# Substitutions in a nanobody modeled against UPF0122 protein E5Z56_06135

The target is UPF0122 protein E5Z56_06135 from Ruminococcus, or possibly one domain of it.

Target sequence: MEKNIENSLLLDFYGELLTDKVRYATEMYYNDDLSLSEIADDMGITRQGVRDLIKRAEGNLQTFEEKLGLHKRFVETQEGLSKLKKSLEETKCVLDKEDKSSVIAKVDEMTLVVNELLNQE

Starting nanobody, numbered sequentially along the chain: DVQLVESGGGSVQAGGSLRLSCAASGKTSNIPAMGWFRQAPGKEREGVAAGNTVEDRTYYADSVKGRFTVSLDNAENTVYLQMNSLKPEDTALYYCAALQPRRLGPGSPRTRVYWGQGTQVTVSS

A model of the two together, with the target as the first chain:
Amino acid sequence: MEKNIENSLLLDFYGELLTDKVRYATEMYYNDDLSLSEIADDMGITRQGVRDLIKRAEGNLQTFEEKLGLHKRFVETQEGLSKLKKSLEETKCVLDKEDKSSVIAKVDEMTLVVNELLNQE
Amino acid sequence: DVQLVESGGGSVQAGGSLRLSCAASGKTSNIPAMGWFRQAPGKEREGVAAGNTVEDRTYYADSVKGRFTVSLDNAENTVYLQMNSLKPEDTALYYCAALQPRRLGPGSPRTRVYWGQGTQVTVSS
């Protein structure tokens, strides 16, 4: 069974929406990098049972993303914020050439807000 | 934090209808999705329906498609679940959920899910 990096990312968005057994097996597989056999031993079920749980999770995660689009929205937001941050930094360089310290301070404040949005927790 | 309050549960005969609502309060910025889960006695919690707060995109479990409709009022941070053609199998404790990303940085995001206390729906045959 092949690990898909997209499914790992979707697990971060939708993992709480999976049923408990499905999520548990899938997190051990993707986040803890355990083998199907190790997961099967931990859960007290067969290796095929673990494969079935993970395949179900992967299908559910793809369906959630197809229907809700939260990962796509996150990526687009991150790309937009990064582009904005770059533009603010470039504007600050232009203003520094004009030696307007109060304007530079305002740009620094806006950059701080952008950085906080990019790292929101 | 986010606090969720559900209402609208109750008892109804099979074929009937109920409407659940769930209002979010607190730090409600950046909640890209809200939805409904349910848990029947002796079963695992399962997803029922969810909606994207920005786009008109929705998710429905196969067991409720065509019978249940999720809708959102973004101005009130409220999600609704219209449940029609109810069956005894729909009997469960229904939970509201809100998904809030914890990180927007370049690494993997971590989503926090806030849960309501649940509202009981009982469908008698």

All structures and changes in binding reported here come from computation, not measurement.

## 1. Arg57→Lys

Arg57→Lys leaves the nanobody's predicted binding about the same. In CDR2, Arg57 hydrogen-bonds to the backbone of target Glu65, Glu66 and Lys67 and rests against Lys67 and Leu68. Lysine only grazes those last two residues, so a long, positive side chain may suffice without the hydrogen bonds. The starting sequence remains the reference, the best design so far.

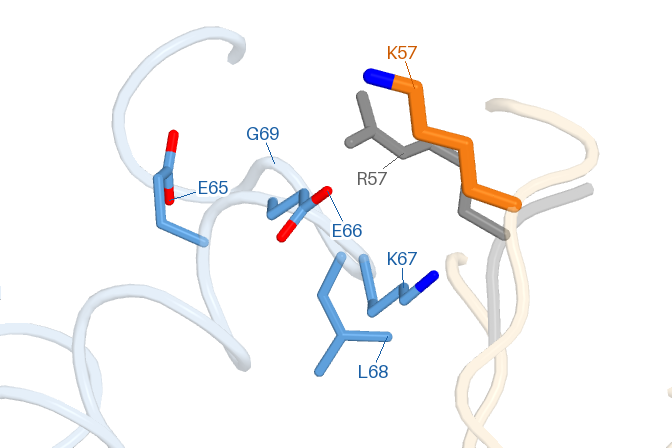
Arg57→Lys beside target residues Glu65 to Gly69, with the old side chain in gray, the new one in orange and the target's residues in blue. These views use one predicted model apiece and draw its polar contacts as dashes; only those that persist from model to model count as bonds in the text.

## 2. Pro32→Val + Arg112→Tyr

The modeled complex suggests that Pro32→Val + Arg112→Tyr tightens binding. In CDR1, valine keeps proline's contact with target Leu70 and also reaches Arg73. In CDR3, Arg112 has no consistent partner, and tyrosine merely brushes target Glu16. Binder Phe37, Arg45 and Tyr59 gain contacts, while two CDR3 contacts with target phenylalanines lapse. Broader packing may explain the gain, although neither substitution is tested alone. Both enter the reference.

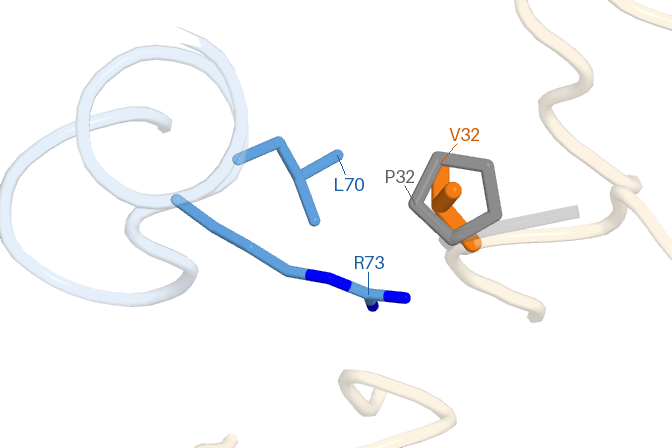
Pro32→Val with target Leu70 and Arg73.

## 3. Val54→Asp + Arg57→Ile

Val54→Asp + Arg57→Ile leaves the predicted hold on the target far looser. In the reference, these CDR2 residues meet target Arg73 and Glu66 to Leu68, respectively. The variant cannot be placed reliably, so its contacts are unknown. Replacing a nonpolar contact with a charge and losing arginine's reach are both possible causes. Neither substitution is kept.

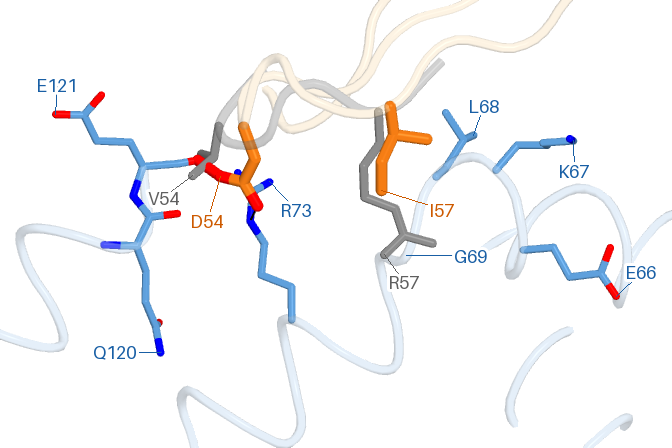
Val54→Asp + Arg57→Ile with target Glu66 to Gly69 and Arg73.

## 4. Arg57→Lys + Arg102→Gly

With Arg57→Lys + Arg102→Gly, predicted affinity is neither appreciably raised nor lowered. Lys57 again forgoes the backbone hydrogen bonds but retains packing against target Leu68. In CDR3, Arg102 only skims target Glu121, and glycine is similarly peripheral, so this side chain appears dispensable. The reference is unchanged.

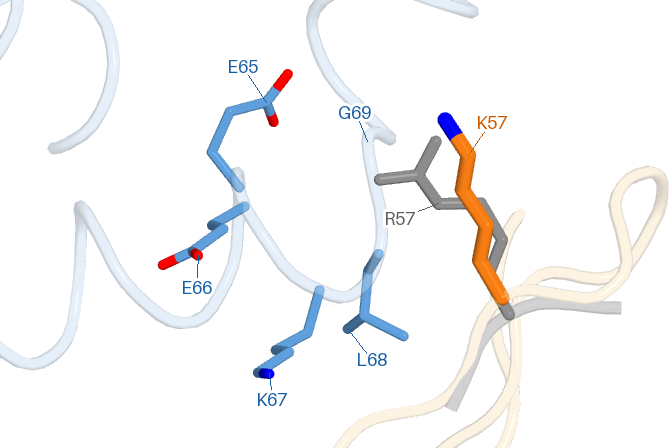
Arg57→Lys with target Glu65 to Gly69.

## 5. Arg57→Ser

When Arg57→Ser is introduced, predicted binding goes down. Serine loses the hydrogen bonds to the backbone of target Glu66 and Lys67 and scarcely reaches Leu68. Binder framework residues Phe37, Arg45 and Trp115 also lose contacts. Because lysine is tolerated, the likely deficit is length or positive charge, which would suit the exposed carbonyls near the end of a target helix. Arg57 stays.

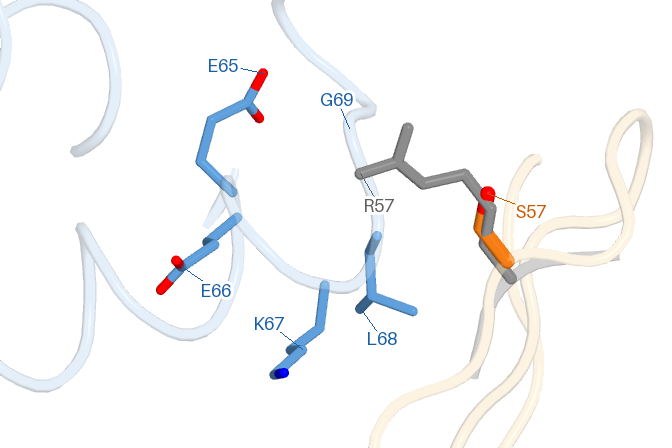
Arg57→Ser with target Glu65 to Gly69.

## 6. Pro109→Gly

Pro109→Gly renders the modeled nanobody stickier toward the target. The CDR3 proline lies against target Phe74 and Glu121, whereas glycine makes only glancing contact with Asp12, Phe13 and Phe74. No new contact explains the gain; removing the rigid ring may let the loop settle more comfortably. Gly109 joins the reference.

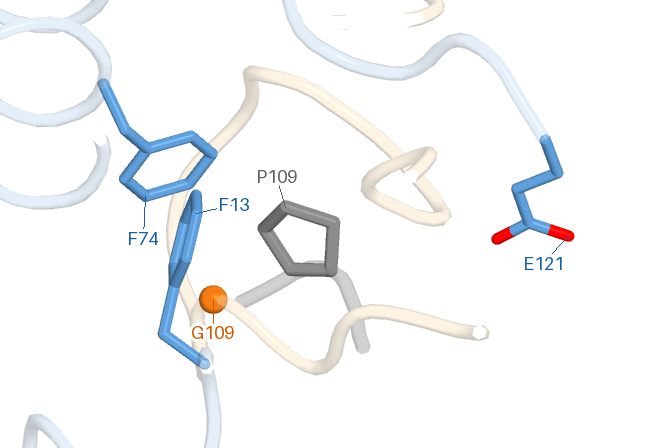
Pro109→Gly with target Phe13, Phe74 and Glu121.

## 7. Asn52→Tyr

Asn52→Tyr makes the nanobody bind far worse in the prediction. The CDR2 asparagine hydrogen-bonds to target Arg73 and the Leu68 backbone, and sits against Leu70. No dependable binding geometry emerges with tyrosine, so crowding by the larger ring is only a conjecture. Asn52 is retained.

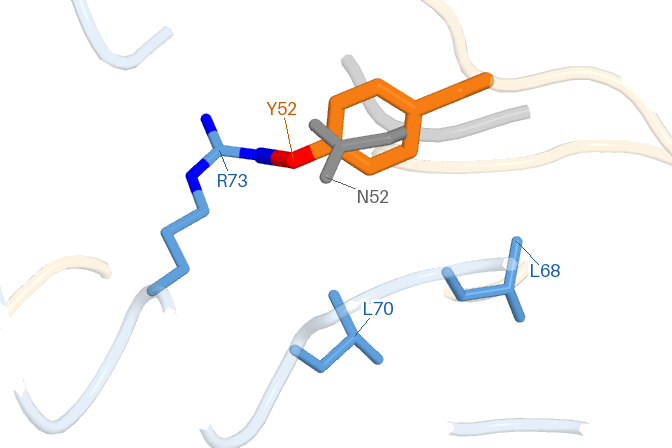
Asn52→Tyr with target Leu68, Leu70 and Arg73.

## 8. Arg103→Asn

The model indicates that Arg103→Asn tightens binding. Arg103, in CDR3, lies along target Asn119 and Gln120 and forms a backbone hydrogen bond with the latter. Asparagine gives up these contacts and just touches target Phe74. The contacts do not account for the improvement, but they suggest that gripping the target's C-terminal tail here is unnecessary. Asn103 is carried forward.

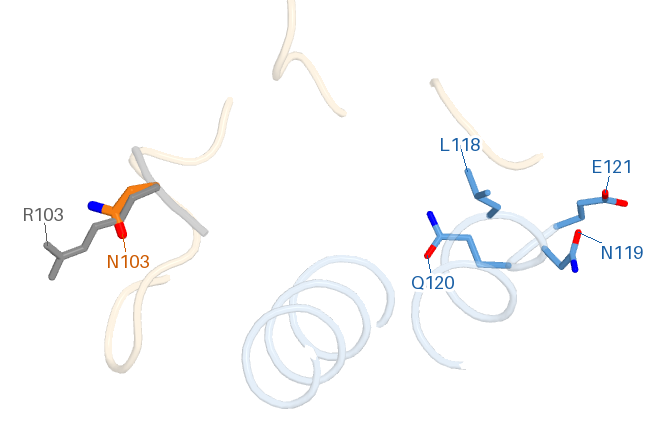
Arg103→Asn with target Leu118 to Glu121.

## 9. Val113→Ile

Val113→Ile leaves the computed hold on the target much looser. Val113, in CDR3, packs against target Glu16 and Leu17, and its backbone hydrogen-bonds to Glu16. Isoleucine keeps only the Glu16 packing. Binder Arg45 and Trp115 also lose target Leu17, and binder Pro101 loses Phe13. One extra methylene group seems enough to disturb this close fit. Val113 stays.

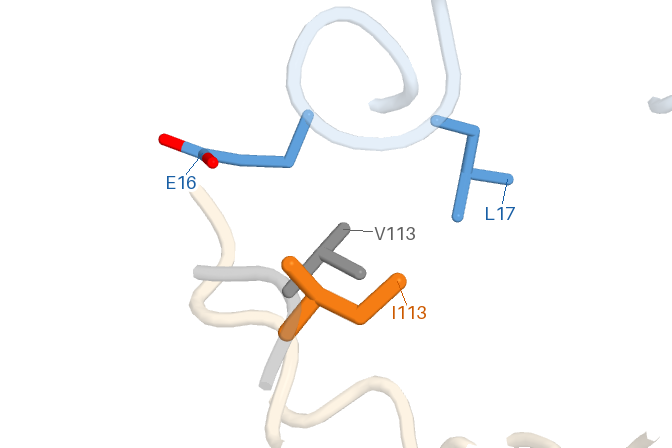
Val113→Ile with target Glu16 and Leu17.

## 10. Pro101→Leu + Ser108→Arg

With Pro101→Leu + Ser108→Arg, both in CDR3, predicted affinity is raised. Leucine contacts target Phe13 and Phe74, as proline does, and may fit these aromatic rings better. Position 108 remains marginal, near target Phe74. Binder Arg110 gains a salt bridge to target Glu16, while binder Val32 loses Arg73 and Asn52 loses Leu70. The two contributions cannot be separated, and both substitutions enter the reference.

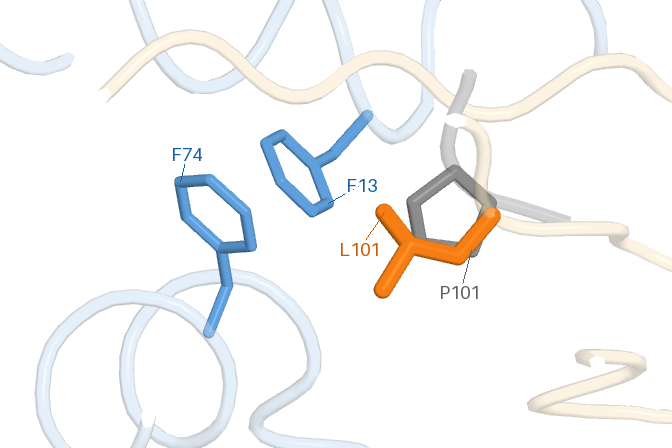
Pro101→Leu with target Phe13 and Phe74.

## 11. Tyr112→Arg + Val113→Thr

If Tyr112→Arg + Val113→Thr is introduced, predicted binding stays roughly level. The restored Arg112 forms a salt bridge with target Glu16. Threonine, similar in size to valine, keeps the backbone hydrogen bond to Glu16 and adds another, but loses packing against Leu17. The polar gains may offset the nonpolar loss. The reference is unchanged.

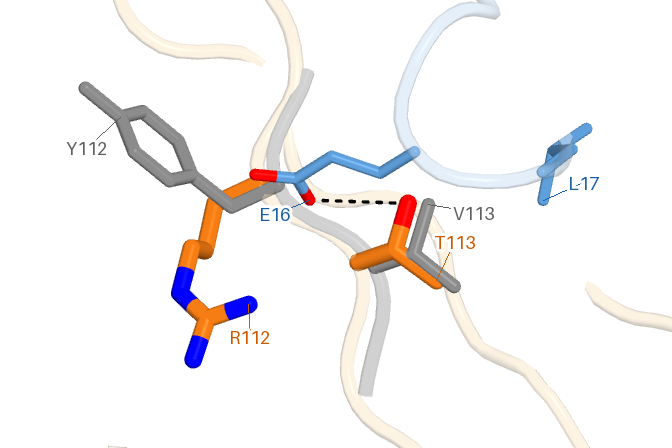
Tyr112→Arg + Val113→Thr with target Glu16 and Leu17.

## 12. Thr58→Gln + Leu99→Tyr

Thr58→Gln + Leu99→Tyr renders the nanobody far less sticky in the model. CDR2 position 58 hardly contacts target Lys67 and Leu68 with either side chain. In CDR3, Leu99 packs against target Leu17, whereas tyrosine only skims it and nearby residues. The nanobody shifts, and its Phe37, Glu44 and Arg45 lose contacts with target Phe64, Arg56 and Leu17, respectively. The bulky tyrosine is the likelier cause, though it is not tested alone. Both substitutions are dropped.

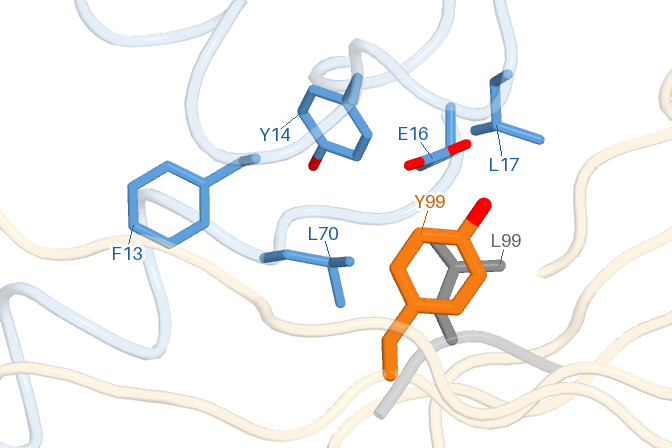
Leu99→Tyr with target Phe13, Tyr14, Glu16, Leu17 and Leu70.

## 13. Asn52→Tyr + Arg57→Leu

Asn52→Tyr + Arg57→Leu is predicted to make the nanobody bind far worse. Tyr52 keeps the hydrogen bond to the target Leu68 backbone, adds one to Gly69 and packs against Leu68 and Leu70. However, Leu57 retains none of arginine's contacts, and binder Ala33, Phe37 and Ala50 lose packing. Since Tyr52 alone is strongly unfavorable in design 7, leucine's share is uncertain. The reference stands.

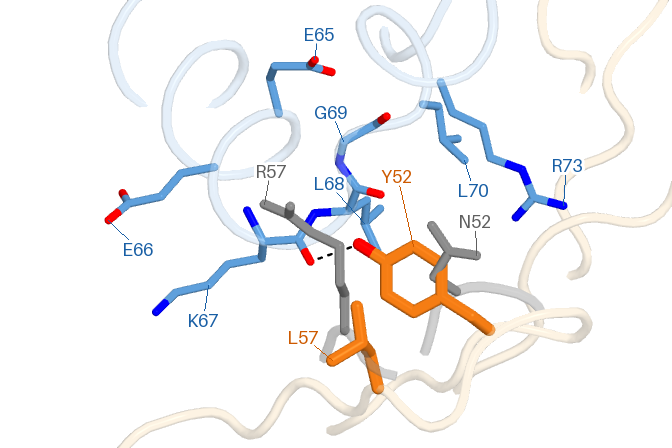
Asn52→Tyr + Arg57→Leu with target Glu65 to Leu70 and Arg73.

## 14. Gly109→Ala

The modeled complex suggests that Gly109→Ala does little to binding. Alanine turns glycine's faint contact with target Phe74 into packing, but binder Leu101 loses that same ring. One contact apparently replaces another, and the position seems to accept either small residue. Gly109 is kept.

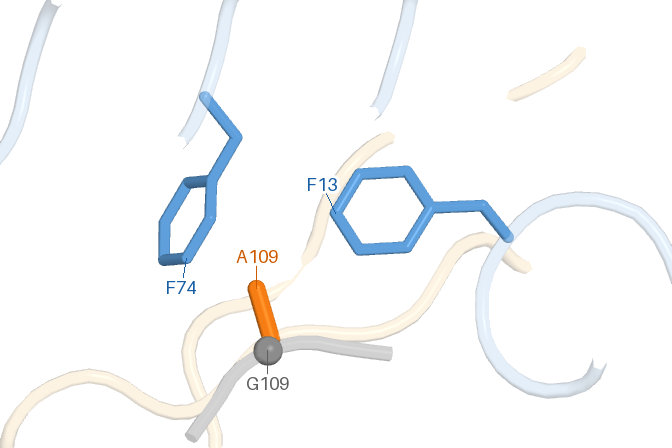
Gly109→Ala with target Phe13 and Phe74.

## 15. Asn52→Tyr

Asn52→Tyr, made in the current reference, leaves the predicted hold far looser. Tyrosine preserves the hydrogen bond to the target Leu68 backbone and adds packing there. As in design 13, however, binder Ala33 loses target Leu70 and Ala50 loses Leu68. The ring probably props apart surfaces that asparagine allows to meet. Asn52 stays.

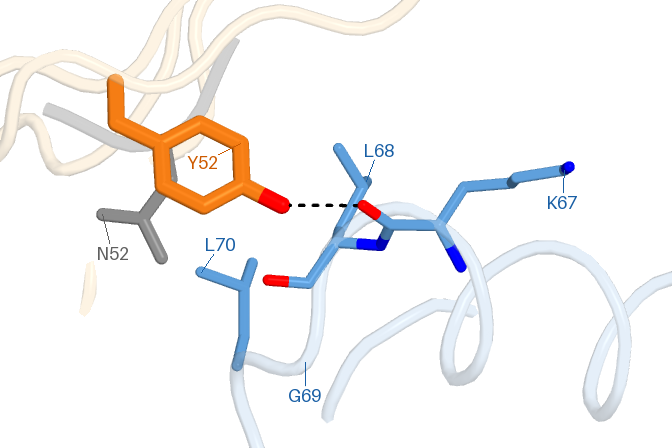
Asn52→Tyr with target Lys67 to Leu70.

## Best design and preferences of the target

Design 10 is the best overall, with a confidently modeled interface and far better predicted binding than the starting nanobody. It carries Pro32→Val + Pro101→Leu + Arg103→Asn + Ser108→Arg + Pro109→Gly + Arg112→Tyr.

Final sequence: DVQLVESGGGSVQAGGSLRLSCAASGKTSNIVAMGWFRQAPGKEREGVAAGNTVEDRTYYADSVKGRFTVSLDNAENTVYLQMNSLKPEDTALYYCAALQLRNLGPGRGRTYVYWGQGTQVTVSS

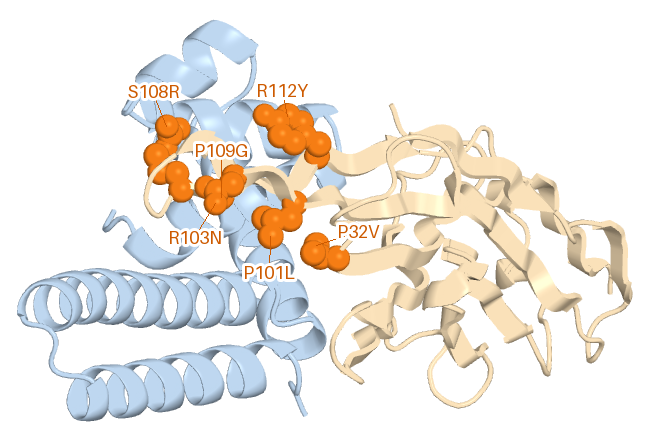
The final complex, with the target in pale blue, the nanobody in pale orange and the side chains that differ from the start as orange spheres.

The predictions favor close nonpolar packing on two helical regions of the target. In the first, target Leu17 is covered by binder Phe37, Leu99, Val113 and Trp115, and target Phe13 by Leu101 and Thr111. In the second, target Phe64, Leu68 and Leu70 are met by binder Val32, Ala33, Phe37, Ala50 and Tyr59, with Leu101 also reaching target Phe74. Salt bridges from binder Glu44 to target Arg56 and from binder Arg110 to target Glu16 accompany this packing, as do hydrogen bonds from binder Arg45, Asn52 and Arg57 to the target backbone.

On the nanobody, the predictions favor a compact asparagine at 52, a long cationic residue at 57, glycine or alanine at 109, and a valine-sized residue at 113. Arginine is unnecessary at 102 and less favorable than asparagine at 103. They disfavor shortening residue 57 to serine and adding bulk at 52, 113 and probably 99, where larger side chains appear to cost neighboring residues their contacts.